The site on this glutaredoxin domain-containing protein from Frigidibacter posed a problem of mixed chemistry. Prolines and aliphatic side chains lay among several arginines and an aspartate, so a binder had to cover nonpolar surface without stranding charges or exposed backbone.

The target sequence was: MSHNHIELFTTPTCPDCVILKRWLEAQGLVYIERDLRNPGIAEEARRRTGLRIAPITIIDGKALWGPAADQIARLRPLIGVAHAD

The starting antibody Fv was: VH: QVQLKQSDAELVKPGASVKISCKASGYSLDTAWVHWVKQKPEQGLDWIGYIDLFFGEPKYNEKFKDKVTLTADKSSSTASMHLNSLTSEDSAVYFCKRTYSYFDYWGQGTTLTVSS VL: DILMTQSHKFMSTSVGDRVSITCKASQDIGWDLAWYQQKPGRSPKVLIYSADNKYTGVPDRFTGSGSGTDFTLTISNVQSEDLTDYFCQQGYEPTFTFGVGTKLELK

All structures were predicted, and every effect on binding was inferred from computed assessments of their interfaces, without measurement. Numbering runs sequentially along each chain; residues marked heavy or light are the antibody's, and all others are the target's. The starting design, for which no reliable binding mode was found, served as the first baseline.

The first step put tyrosine in place of heavy Ser101, in CDR-H3, and predicted affinity rose sharply. The complex now had a defined arrangement, with the ring against Ile53 and Ala54, probably covering nonpolar surface that serine could not. This design became the baseline.

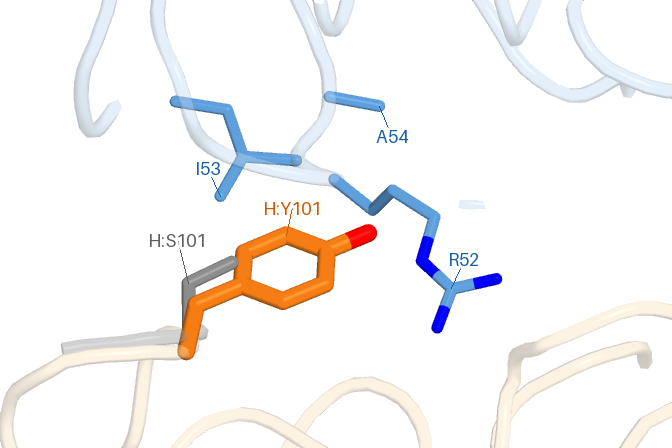
Tyrosine (orange) in place of heavy Ser101 (gray), with target Arg52, Ile53 and Ala54 (blue). These views use one predicted model apiece and draw its polar contacts as dashes; the text follows the consensus of the predictions, so the two can differ.

Leucine in place of heavy Tyr100, lysine in place of heavy Tyr101, glutamate in place of light Ser50 and phenylalanine in place of light Tyr92 together scored far below the baseline. No convincing complex remained. Heavy Tyr100 had hydrogen-bonded to the backbone of Ala54 and Gly66, light Ser50 to Arg52, and light Tyr92 to Thr13 and Arg37, so several anchors were disturbed at once.

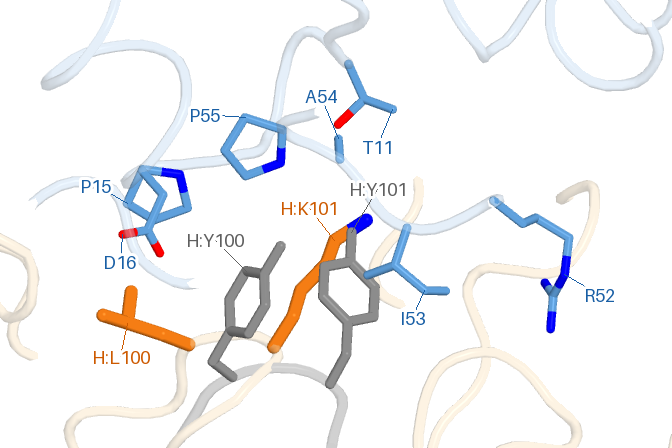
Leucine and lysine in place of heavy Tyr100 and Tyr101, with target Asp16, Ile53 and Ala54.

With methionine in place of light Asp32, in CDR-L1, predicted affinity fell steeply. The binding mode became uncertain, although the aspartate had made no persistent target contact. The contacts therefore left this loss unexplained.

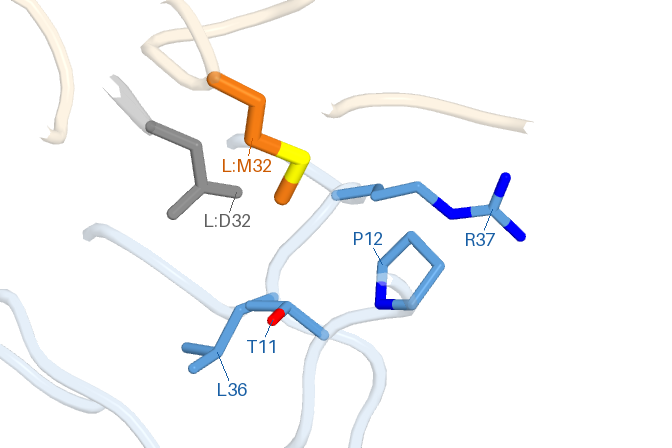
Methionine in place of light Asp32, with target Pro12, Leu36 and Arg37.

The next step placed methionine at heavy Tyr100, phenylalanine at heavy Tyr102 and proline at light Glu93, and scored far below the baseline. The complex could not be modelled reliably. Heavy Tyr102 had only grazed the target and light Glu93 had rested on Thr13, whereas heavy Tyr100 had packed against Asp16, Ala54, Gly66 and Pro67, making it a plausible but unproven source of the loss.

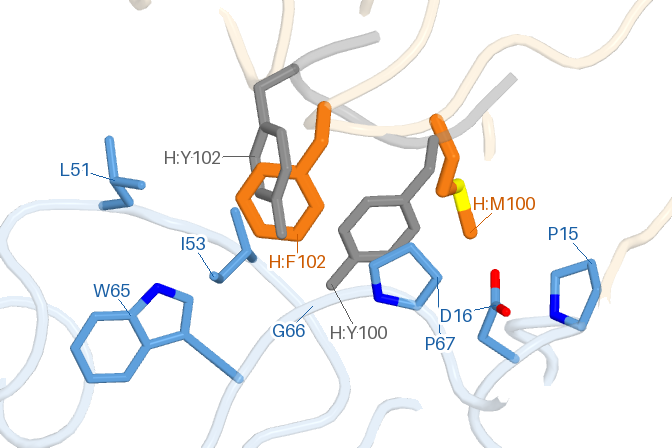
Methionine and phenylalanine in place of heavy Tyr100 and Tyr102, overlaid on the earlier pose, with target Asp16, Trp65 and Pro67.

Valine in place of heavy Thr99, methionine in place of light Asp32 and tyrosine in place of light Gly91 brought a large fall in predicted affinity. No dependable orientation emerged. None of the original residues had steadily touched the target, but the methionine had already been damaging alone.

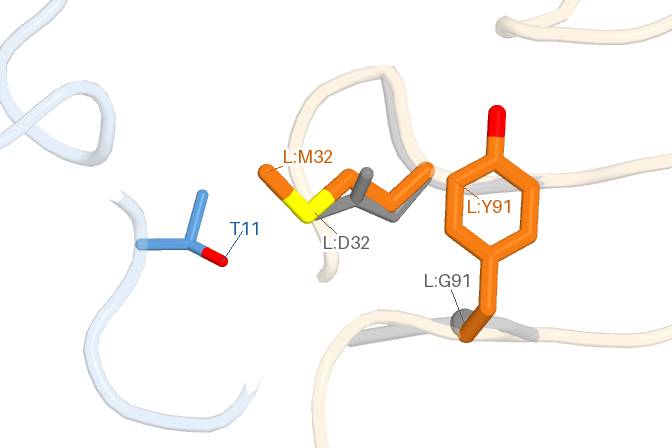
Methionine and tyrosine in place of light Asp32 and Gly91, overlaid on the earlier pose, with target Thr11.

Taken by itself, tyrosine in place of light Gly91, in CDR-L3, scored below the baseline. Neither residue engaged the target consistently, yet light Trp31 lost its packing on Ile53 and light Ser50 its packing on Arg52. The added bulk may have displaced neighbouring loops.

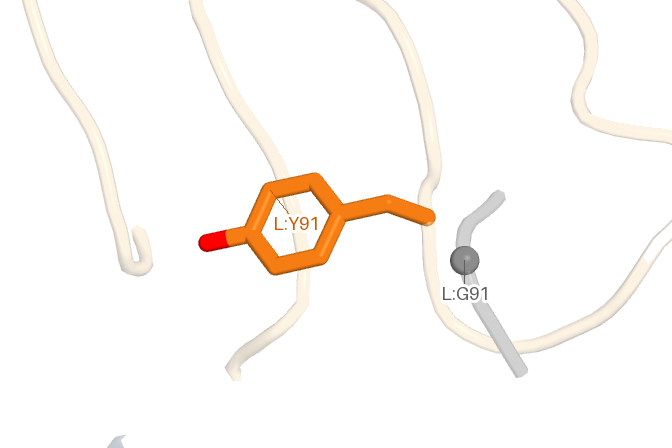
Tyrosine in place of light Gly91, with no target residue near enough to be drawn.

Predicted affinity fell with serine in place of heavy Thr31, asparagine in place of light Ala51 and glycine in place of light Asp52. The threonine's packing on Ala69 disappeared, as did the alanine's slight contact with Arg52. Glycine also removed salt bridges to Arg46 and Arg52, perhaps the costliest loss beside so basic a patch.

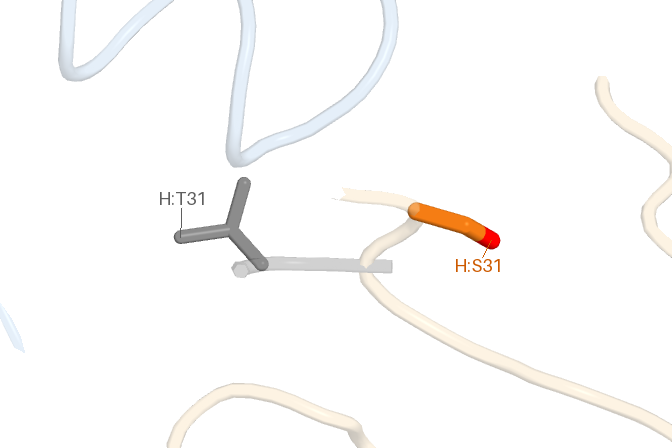
Serine in place of heavy Thr31, with the old binder overlaid on the new pose and no target residue near enough to be drawn.

A design with valine in place of heavy Tyr50, leucine in place of heavy Asp52 and lysine in place of light Tyr92 scored far below the baseline. Its placement was unresolved. The original residues had packed on Pro15, Ile19 and Arg37, respectively, and the lysine may have repelled that arginine.

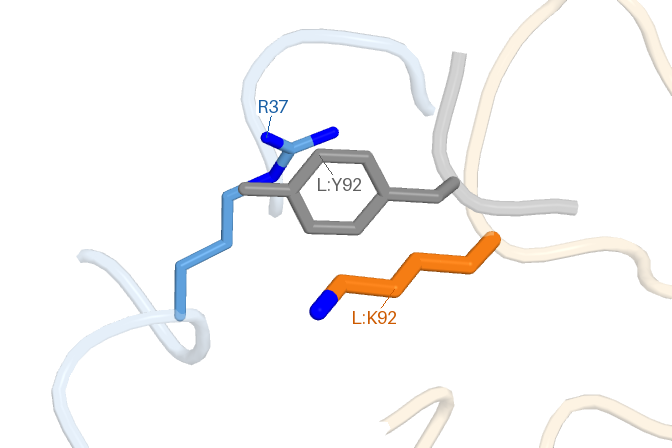
Lysine in place of light Tyr92, with target Arg37.

Histidine and asparagine in place of heavy Tyr100 and Tyr101, with valine and asparagine in place of light Asp52 and Tyr92, lowered predicted affinity greatly. No credible complex formed. The step exchanged three contacting tyrosines for smaller polar residues and removed the carboxylate serving Arg46 and Arg52, so no single cause could be assigned.

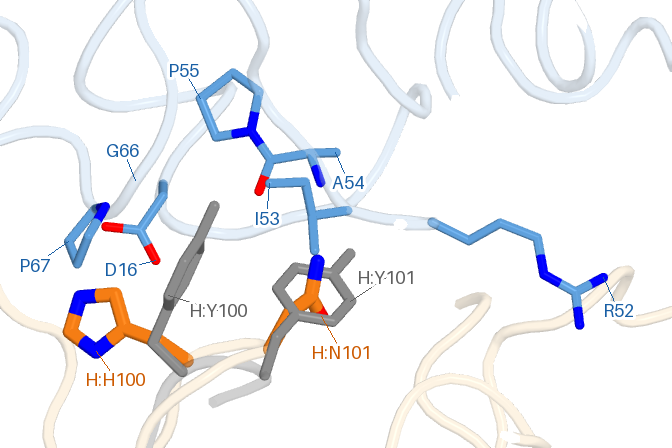
Histidine and asparagine in place of heavy Tyr100 and Tyr101, overlaid on the earlier pose, with target Asp16, Ile53 and Ala54.

Phenylalanine in place of heavy Trp33, leucine in place of heavy Asp52 and tryptophan in place of heavy Tyr100 scored above the baseline. The indole kept the tyrosine's packing and its bond to the Ala54 backbone, gave up the bond to Gly66, and reached Ile53. Leucine offered Ile19 a nonpolar partner where a carboxylate had been. Phenylalanine still lay on Pro15 and Asp16 but lost Ile19 and a hydrogen bond to the Pro15 backbone. Better nonpolar coverage may have outweighed the lost bonds, and all three changes entered the baseline.

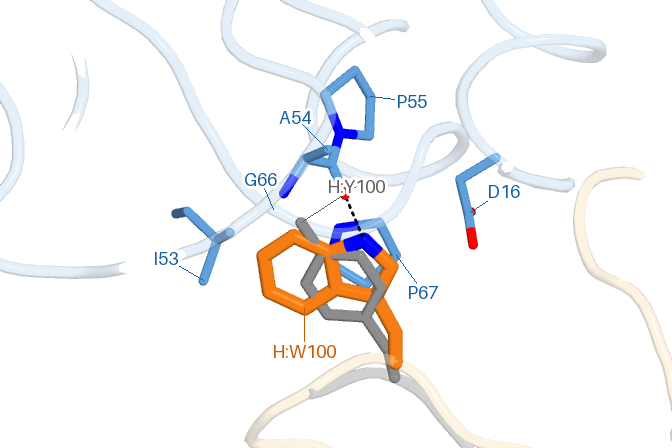
Tryptophan in place of heavy Tyr100, with target Ile53, Ala54, Gly66 and Pro67.

When arginine stood in place of heavy Trp100, predicted affinity dropped sharply. The model no longer settled on a binding mode. Despite the nearby Asp16, a flexible cation apparently could not replace a broad ring lying against Ile53, Ala54, Gly66 and Pro67.

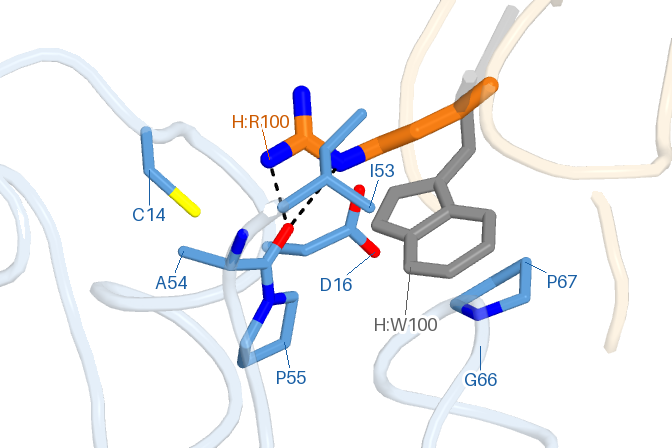
Arginine in place of heavy Trp100, with target Asp16, Ile53, Ala54 and Pro67.

Phenylalanine in place of heavy Tyr102, glutamine in place of light Trp31 and phenylalanine in place of light Ser50 scored far below the baseline. The interface became indeterminate. Heavy Tyr102 had packed on Leu51 and Trp65, while both light residues had held Arg52, so two regions were altered together.

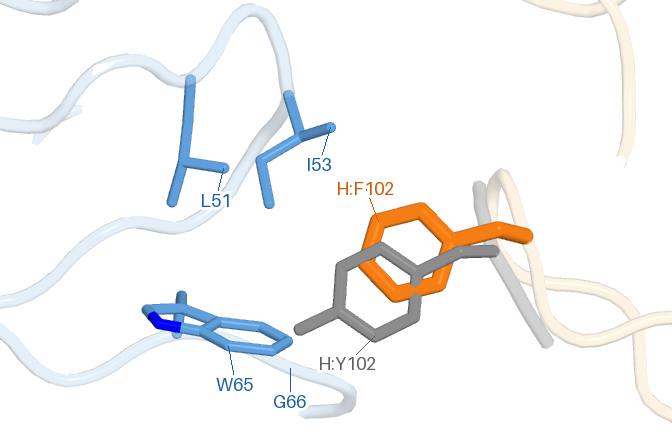
Phenylalanine in place of heavy Tyr102, with target Leu51, Ile53 and Trp65.

Tyrosine in place of light Ser50, in CDR-L2, caused a steep fall in predicted affinity. The ring still packed on Arg52, but the hydrogen bond to that residue's backbone vanished. Although light Phe96 gained Thr13, heavy Trp100 lost its packing on Ala54, and heavy Tyr102 left Leu51 and Trp65. A small residue probably allowed a closer approach.

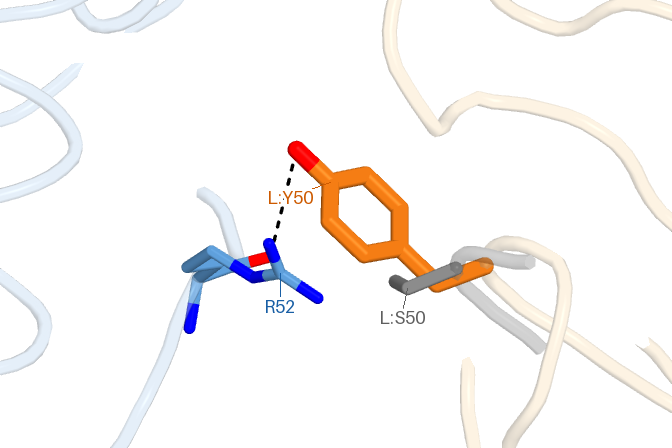
Tyrosine in place of light Ser50, with target Arg52.

With tryptophan in place of heavy Phe33, leucine in place of heavy Phe54, aspartate in place of light Asn53 and phenylalanine in place of light Pro94, predicted affinity rose. The restored tryptophan added a hydrogen bond to Asp16, and the aspartate formed a salt bridge with Arg46 where asparagine had only brushed Leu51 and Arg52. Light Phe94 packed on Thr13 as proline had, and heavy position 54 remained without steady contact. Elsewhere, heavy Leu52 gained Pro15 and Val18 and heavy Tyr101 gained Leu51, while heavy Trp100 lost Asp16 and Pro67 and heavy Tyr102 lost Leu51. The new polar pairings may have driven the gain, though neither was isolated. All four changes were carried forward.

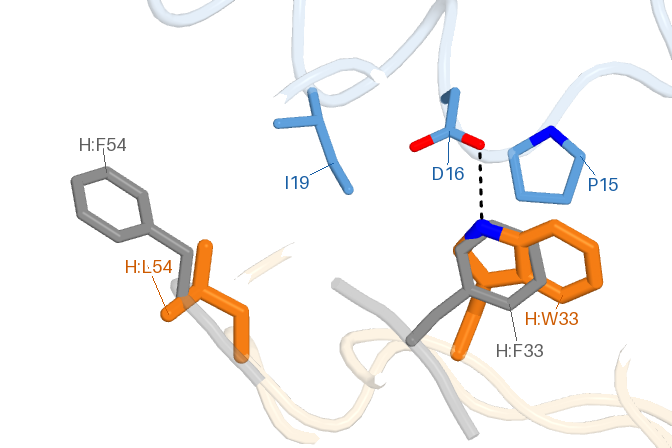
Tryptophan and leucine in place of heavy Phe33 and Phe54, with target Pro15, Asp16 and Ile19.

Lysine in place of heavy Arg98, phenylalanine in place of light Trp31 and methionine in place of light Asp53 scored about level with the baseline. Salt bridges to Asp16 and Arg46 were lost, and the smaller ring kept Arg52 but released Leu36, Ala42 and Ile53. Methionine packing on Arg52 and Ile53, with a new hydrogen bond from light Ser50 to Arg52, may have compensated. The baseline was retained.

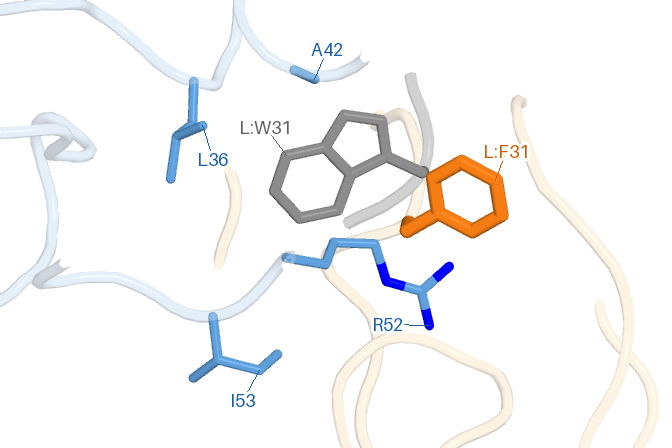
Phenylalanine in place of light Trp31, with target Leu36, Ala42, Arg52 and Ile53.

Predicted affinity fell heavily with leucine in place of heavy Tyr102 and glycine, leucine and arginine in place of light Ala51, Asp53 and Glu93. No trustworthy arrangement was found. The tyrosine had by now bonded to Asp16 and packed on Pro55, Gly66 and Pro67. Removing two acids and adding an arginine probably also suited the basic surface poorly.

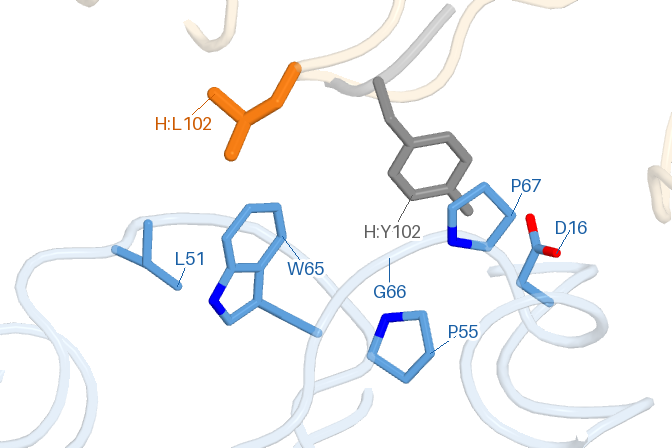
Leucine in place of heavy Tyr102, with target Asp16, Pro55, Gly66 and Pro67.

Valine in place of heavy Ala32, serine in place of light Tyr49 and valine in place of light Tyr92 scored far below the baseline. The docking again became uncertain. The alanine had scarcely reached Ile19, but framework light Tyr49 had covered Ile53 and light Tyr92 had lain against Arg37, contacts that smaller residues were unlikely to preserve.

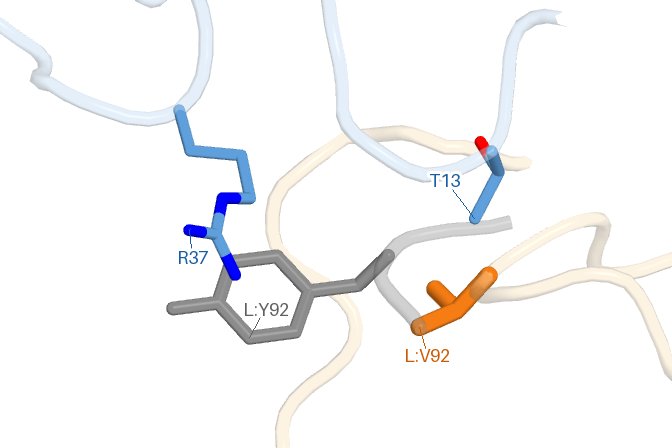
Valine in place of light Tyr92, with target Thr13 and Arg37.

Tryptophan in place of light Tyr92, in CDR-L3, lowered predicted affinity sharply. It still packed on Arg37, and light Glu93 gained contacts with Thr13 and Arg37. However, heavy Leu52 lost Val18, heavy Glu57 its salt bridge to Arg22, and heavy Trp100 its bond to the Ala54 backbone. The larger ring may have tilted the antibody at the heavy chain's expense.

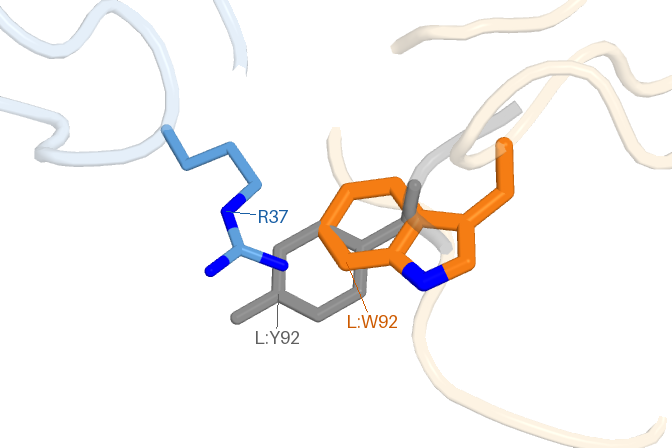
Tryptophan in place of light Tyr92, with target Arg37.

The best design scored far above the start and had a confidently predicted interface. It differed by heavy Leu52, Leu54, Trp100 and Tyr101 and light Asp53 and Phe94.

Its sequence was: VH: QVQLKQSDAELVKPGASVKISCKASGYSLDTAWVHWVKQKPEQGLDWIGYILLLFGEPKYNEKFKDKVTLTADKSSSTASMHLNSLTSEDSAVYFCKRTWYYFDYWGQGTTLTVSS VL: DILMTQSHKFMSTSVGDRVSITCKASQDIGWDLAWYQQKPGRSPKVLIYSADDKYTGVPDRFTGSGSGTDFTLTISNVQSEDLTDYFCQQGYEFTFTFGVGTKLELK

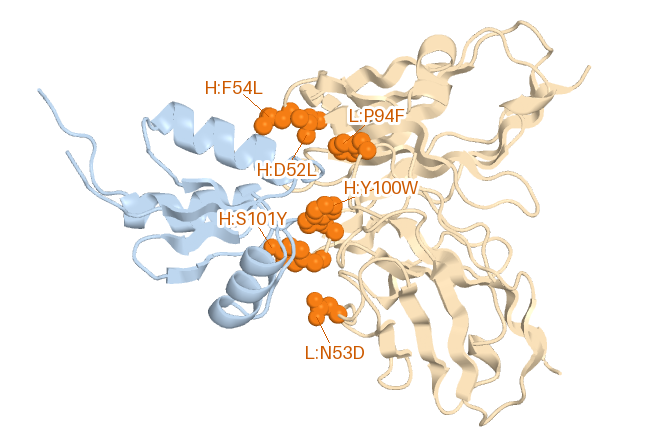
The final complex, with the target pale blue, the binder pale orange and side chains differing from the start as orange spheres.

Overall, the predictions favored large CDR-H3 aromatics that both packed and hydrogen-bonded: heavy Trp100 at Cys14, Pro15, Ile53 and the Ala54 backbone, heavy Tyr101 at Leu51, Ile53, Trp65 and the backbone of Pro55 and Gly66, and heavy Tyr102 at Asp16 and Pro67. Heavy Trp33, Tyr50 and Leu52 supplied nonpolar cover around Pro15, as light Trp31 and Tyr49 did at Ile53. Acids at light 52, light 53 and heavy 57 matched Arg52, Arg46 and Arg22, although the light 53 salt bridge and that from heavy Arg98 to Asp16 appeared replaceable. The models also preferred light Asp32 and Tyr92 left intact. They disfavored arginine at heavy 100, bulky rings at light 50 and 91, tryptophan at light 92, and combinations that shrank the CDR-H3 aromatics.